Reading substitutions in a nanobody against a molybdopterin synthase subunit

The starting design is a 123-residue nanobody modelled against loops on the molybdopterin synthase sulfur carrier subunit from Gammaproteobacteria. All structures and binding effects here are computed estimates, not measurements.

Target sequence: MKANQIHIRFFASLREAVGCAELVQPLSEACQAADLLTMLANRKELAAVDFAERNLLVAINQQLAGWQDWVTPGDEVAFFPPVTGG

Starting nanobody, numbered sequentially rather than by an antibody scheme: QVQLVESGGGLVQAGGSLRLSCAASESLGSNDYMGWFRQAPGPEREFVATIRWDSGRTYYRNSVKGRFTISRDNAKNTVYLQMNNMKPEDTAVYYCAAQRGDPSNPYRAIDYWGQGTQVTVSS

Computed backbone of the complex, before any changes:
């Protein structure tokens, strides 16, 4: 049932703060990535995670995206802090 | 400041068609969106359709898919909404919206709105 939901993944220090690597978010209509983050921040089990104070990036279906970009039901969305690596 | 001017609203019979236009006062960039929201009596505007300016990728509210088509004319900075097979539940004030934002910052979205144009679908 890919309709009406999306698959969310968390990486790095955000994964640690959230306490899980992934979750399913109900979504029946397309929304922007920024709105999705707001939906997550409003979930009771994530209330202790301060998404707004974190410097986060978003990827939609494994492609780096901007926060104005649209997410549709069935998408996979990843949130993560900026990675500094050699 | 981007100004948006809508046109094309009016009264239409159920099953009929209307075409809305919205001209932007400034060029849209590669990370920008233009689209349409609507508001029936009540506090919330609801998303109808949007188009990514550079790629032309479109997104629609489920209830309008297959009936409404959004398109753009890059040279005229104009977005269009073709509304076919209209239903009484499509009655609303339709607002053109443009969004400029920093794709790396969720708190830097700059939204511009038109004045709205009334669309009324009679049964």

The binder's Tyr33, Phe47, Thr50 and Tyr59 gather around target Trp70. Tyr33 also hydrogen-bonds to target Asp69, which forms a salt bridge with binder Arg52. Framework Asn62 meets target Ser28 and Glu29, while in CDR3, Gln99 hydrogen-bonds to target Gln32 and Pro106 rests on target Trp67. Each design modifies the best sequence so far, called the template.

For the Y33G and Y107N variant, the interface is predicted to bind far worse, and no reliable pose emerges. Glycine strips CDR1 of the ring and hydroxyl that engage target Gln68, Asp69 and Trp70. That is a plausible cause, although replacing CDR3's Tyr107, which has no steady contact here, may also matter.

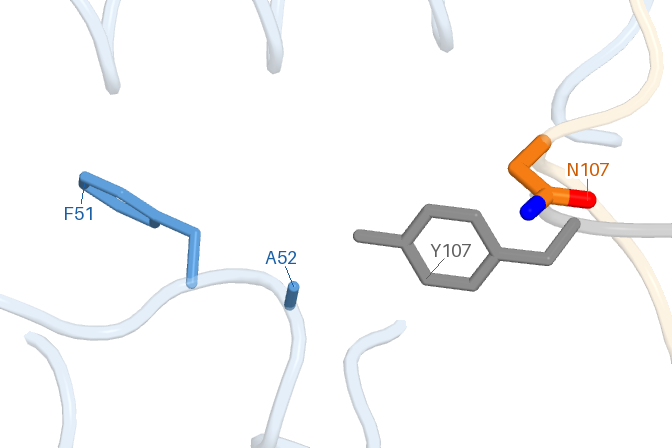
Y107N laid onto the template's pose near target Phe51 and Ala52, with the old side chain gray, the new one orange and target residues blue. Throughout, dashed lines are the polar contacts of just the one model drawn; only those that persist from model to model count as bonds in the text.

In this binder, S104V boosts predicted binding. Neither serine nor valine at this CDR3 position holds a target contact, but binder Phe37 now packs on target Trp70, and Gln99 on target Gln32. The branched valine may favor a better loop shape. This design becomes the template.

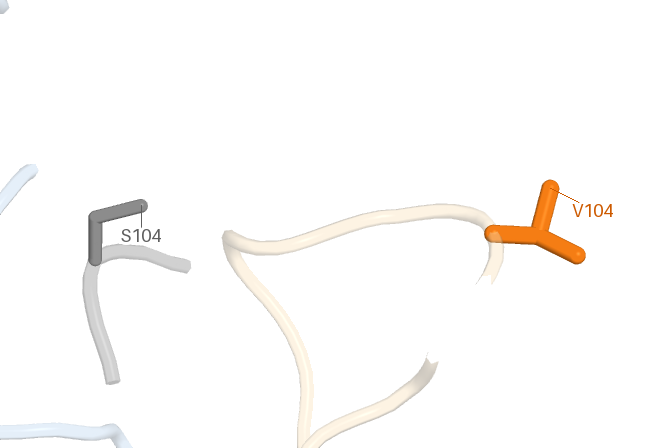
S104V, with the old binder laid onto the new pose and no target residue close enough to draw.

When S55N, G101E and D111N are introduced, predicted binding improves. In CDR3, Asp111 only grazes target Gln32, whereas Asn111 hydrogen-bonds to it as Gln99 lets go. An amide can both donate and accept, which may suit a glutamine partner. Position 55 in CDR2 stays clear and 101 still only brushes target Gln68, but credit cannot be divided. All three substitutions are carried forward.

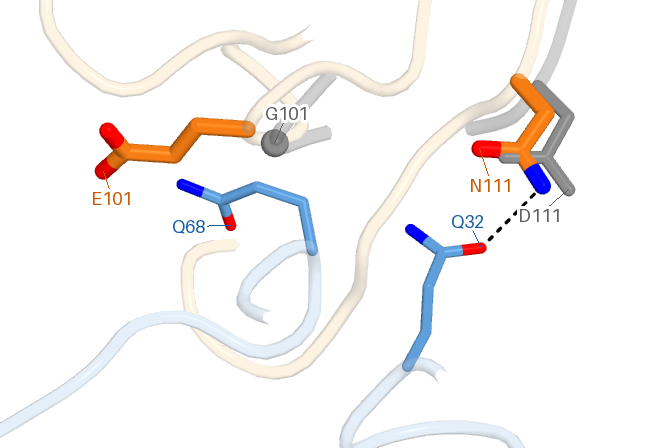
D111N and G101E with target Gln32 and Gln68.

For the Y33L, R100I and Y107H variant, the interface is expected to bind far worse, with no dependable pose. In the current template, Tyr107 lies against target Asn55, Leu56, Leu57 and Pro82, a largely nonpolar patch that histidine may cover poorly. Leu33 cannot supply the hydrogen bond to target Asp69, while CDR3's Arg100 had only skimmed target Gln68.

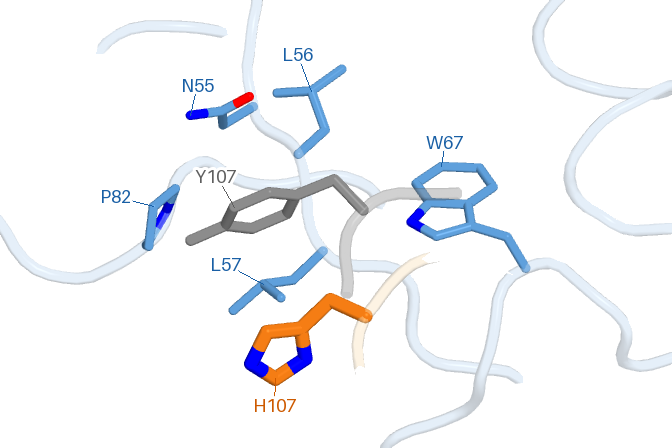
Y107H laid onto the template's pose near target Asn55, Leu56, Leu57, Trp67 and Pro82.

In this binder, G29F with T58M leaves predicted binding about the same. These CDR1 and CDR2 positions have no steady target contact before or after. Elsewhere, gains and losses may cancel: binder Pro106 gains a backbone hydrogen bond to target Gln68, for example, while Asn31 loses one. The template is unchanged.

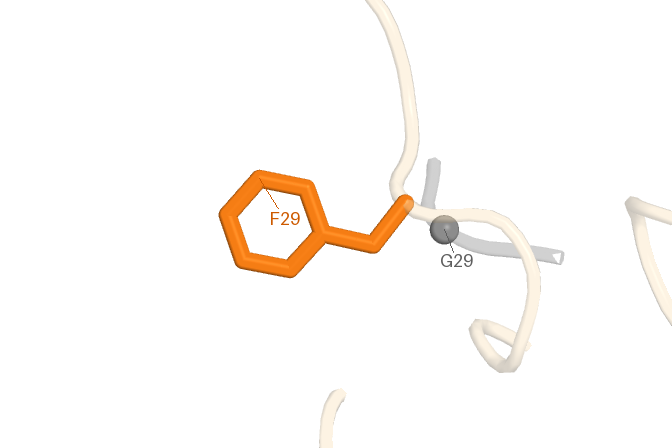
G29F, with no target residue near enough to draw.

When E101Y and Y107L enter the template, predicted binding declines sharply. Tyr101 packs on target Gln68 more than glutamate did, but Leu107 sits on target Trp67 instead of the patch around Leu57. Binder Ala109 loses Trp67, and Asn111 its hydrogen bond to Gln32. Hydrophobicity alone seems insufficient at 107.

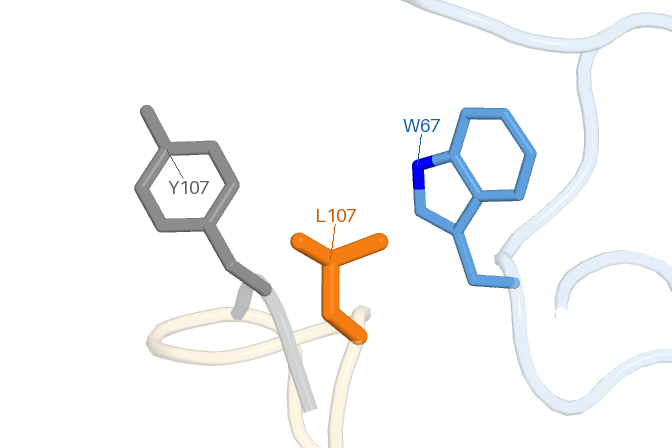
Y107L beside target Trp67, with the old binder laid onto the new pose.

For the N31F, Y59R and Y107N variant, computed binding is far worse and the pose is uncertain. CDR2's Tyr59, which packs on target Trp70 and Thr72, becomes a flexible, charged residue, and position 107 loses its ring. CDR1's Asn31, whose backbone bonds to target Gln68, becomes bulky. Any of these could contribute.

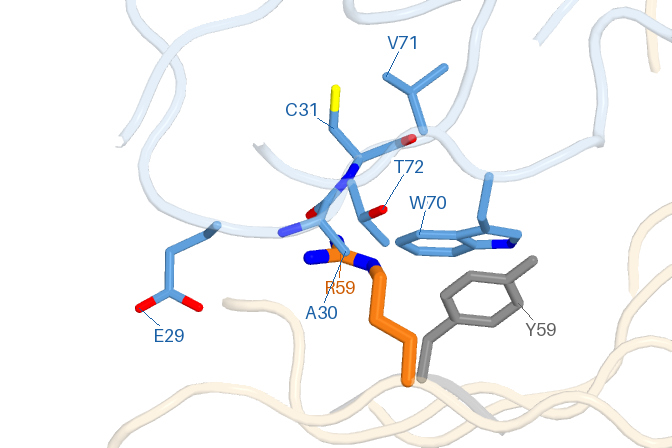
Y59R laid onto the template's pose among target Glu29, Ala30, Cys31, Trp70, Val71 and Thr72.

In this binder, N31D with R108E greatly reduces predicted binding and leaves no trustworthy pose. Asn31 binds through its backbone and CDR3's Arg108 only grazes target Trp67, so the contacts explain little. Both substitutions make the binder more negative, which may be unwelcome near a surface carrying Asp69.

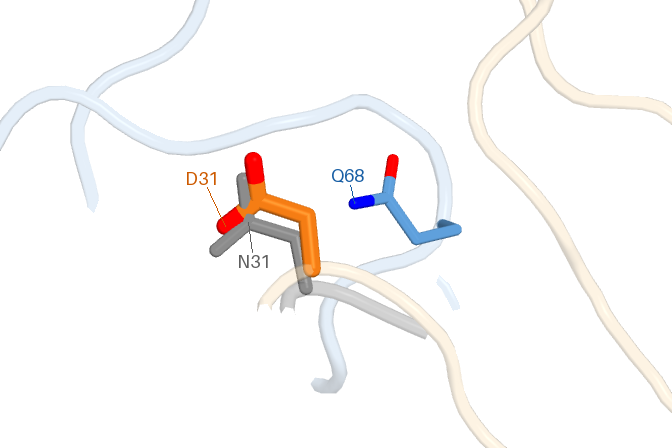
N31D laid onto the template's pose beside target Gln68.

When R57S, V104Y and Y107G are introduced, modelled binding falls steeply, and no pose is convincing. Arg57 in CDR2 and Val104 have no steady contacts to lose, although the valine helped earlier. Gly107 has no side chain to cover the target's Leu57 patch and may also loosen CDR3.

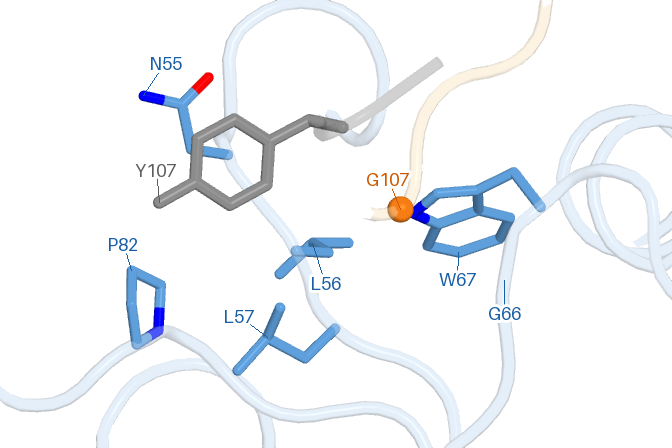
Y107G laid onto the template's pose near target Asn55, Leu56, Leu57, Gly66, Trp67 and Pro82.

For the R108V and A109I variant, the interface is predicted to bind far worse. Val108 has no steady contact, and where Ala109 fits against target Trp67 and Gln68, isoleucine keeps only Gln68. The pose shifts, Tyr107 leaves target Leu57 and Pro82, and Asn111 loses its bond to Gln32. Two adjacent branched residues may distort CDR3.

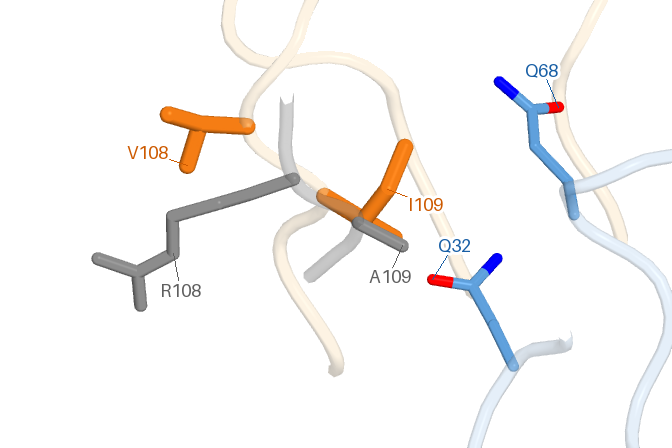
A109I and R108V with target Gln32 and Gln68, the old binder laid onto the new pose.

In this binder, R108G alone strongly reduces predicted binding. The light touch on target Trp67 disappears, Tyr107 loses target Leu57, and Asn62 loses a hydrogen bond to target Glu29. New contacts, including Tyr107 on target Leu37, do not compensate. Since variants with glutamate and valine here also fare badly, arginine may contribute through its charge or by supporting the loop.

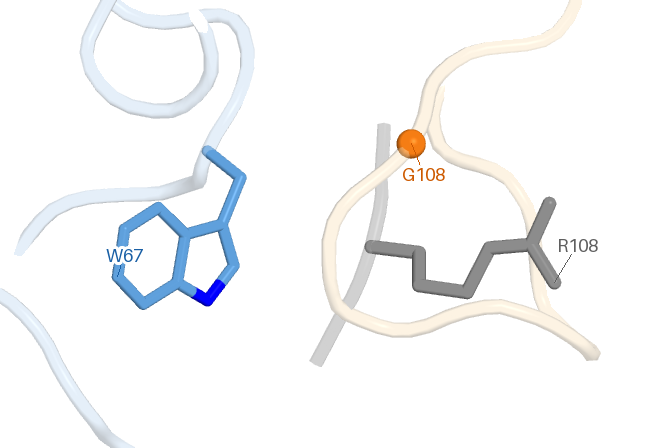
R108G beside target Trp67.

When N31H, T50L and Y107F are introduced, predicted binding declines. His31 loses the backbone bond to target Gln68, while Leu50 in CDR2 still packs on Trp70. The pose shifts, putting Phe107 against target Leu64, Ala65 and Gly66, and a new salt bridge from binder Arg57 to target Asp75 is not enough. Tyrosine's hydroxyl may matter, but this design does not isolate it.

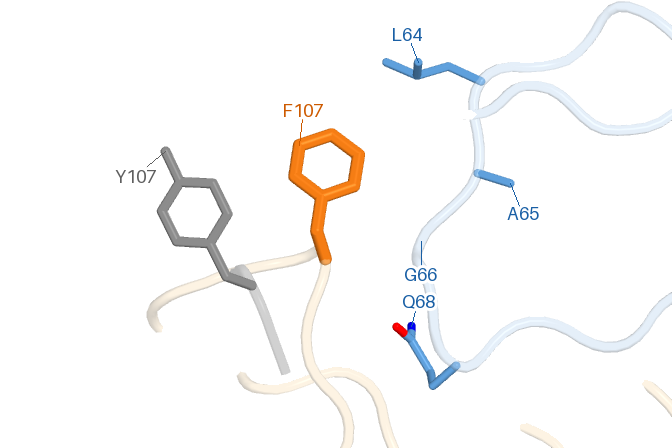
Y107F with target Leu64, Ala65, Gly66 and Gln68, the old binder laid onto the new pose.

For the Y33P and E101G variant, expected binding is far worse, with no reliable pose. Glu101 has little contact to lose, but proline removes Tyr33's packing and hydrogen bond and constrains the backbone. As with glycine and leucine, the missing aromatic ring and hydroxyl are a plausible explanation.

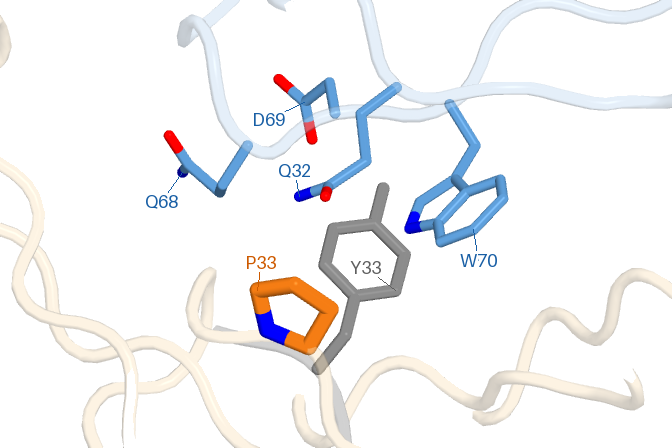
Y33P laid onto the template's pose near target Gln32, Gln68, Asp69 and Trp70.

In this binder, N31L with Y107P reduces predicted binding. Leu31 loses the backbone bond to target Gln68, and Pro107 rests on Trp67 instead of the Leu57 patch. As in the Leu107 design, Ala109 loses Trp67 and Asn111 its bond to Gln32, suggesting that Tyr107 helps position its neighbors.

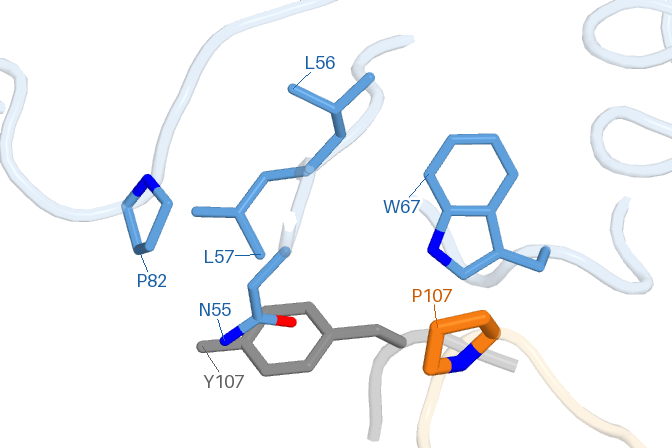
Y107P with target Asn55, Leu56, Leu57, Trp67 and Pro82.

When G29F and I110V are introduced, predicted binding improves. Neither position contacts the target steadily before or after, but Gln99 regains its hydrogen bond to target Gln32. The effect looks indirect, perhaps from trimming a methyl group at 110 in CDR3. G29F was neutral alongside T58M, but neither substitution is tested alone. This design becomes the template.

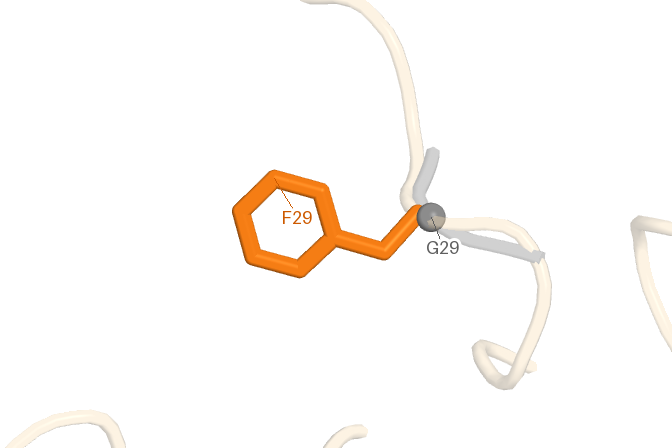
G29F, with no target residue within drawing distance.

For the N31H and A109T variant, the interface is predicted to bind worse. His31 keeps the backbone bond to target Gln68, and Thr109 still packs on Trp67 and Gln68. However, binder Phe37 loses Trp70 and Asn111 its bond to Gln32. A larger residue at 109 may nudge the binder out of place, and the template stands.

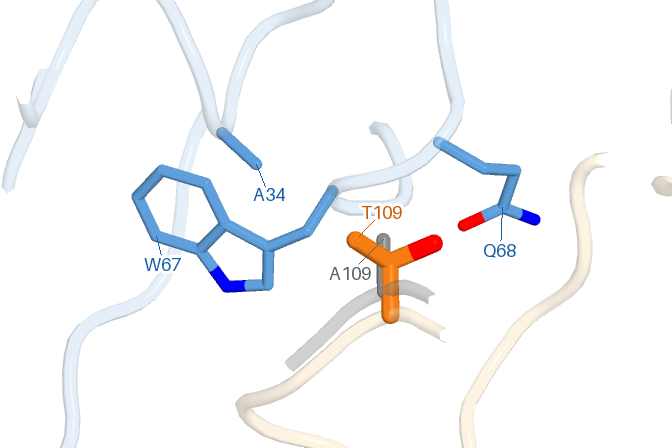
A109T with target Ala34, Trp67 and Gln68.

The best design carries G29F, S55N, G101E, S104V, I110V and D111N. It has a confidently modelled interface and is predicted to bind far better than the start.

Final sequence: QVQLVESGGGLVQAGGSLRLSCAASESLFSNDYMGWFRQAPGPEREFVATIRWDNGRTYYRNSVKGRFTISRDNAKNTVYLQMNNMKPEDTAVYYCAAQREDPVNPYRAVNYWGQGTQVTVSS

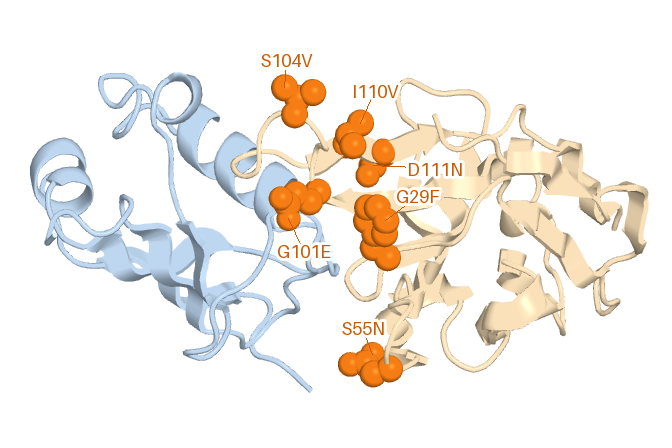
The final complex, with the target pale blue, the binder pale orange and side chains that differ from the start as orange spheres.

The predictions favor a binder that surrounds target Trp70 with aromatics at 33, 37, 47 and 59, supported by Thr50, and meets Asp69 with Tyr33 and Arg52. Amides suit the polar edges: Asn62 for target Ser28 and Glu29, and Gln99 and Asn111 for Gln32, with the backbone of Asn31 bonding to Gln68. CDR3 fares best with Tyr107 on the target's Leu57 patch, a small Ala109 against Trp67 and Gln68, and Arg108, which in the final model hydrogen-bonds to the backbone of target Ala52.

The predictions argue against replacing Arg108 and, on evidence from combined substitutions, against replacing Tyr33, Tyr107 or Asn31 or enlarging Ala109. The gains come instead from positions that had little or no target contact, leaving the main anchors in place.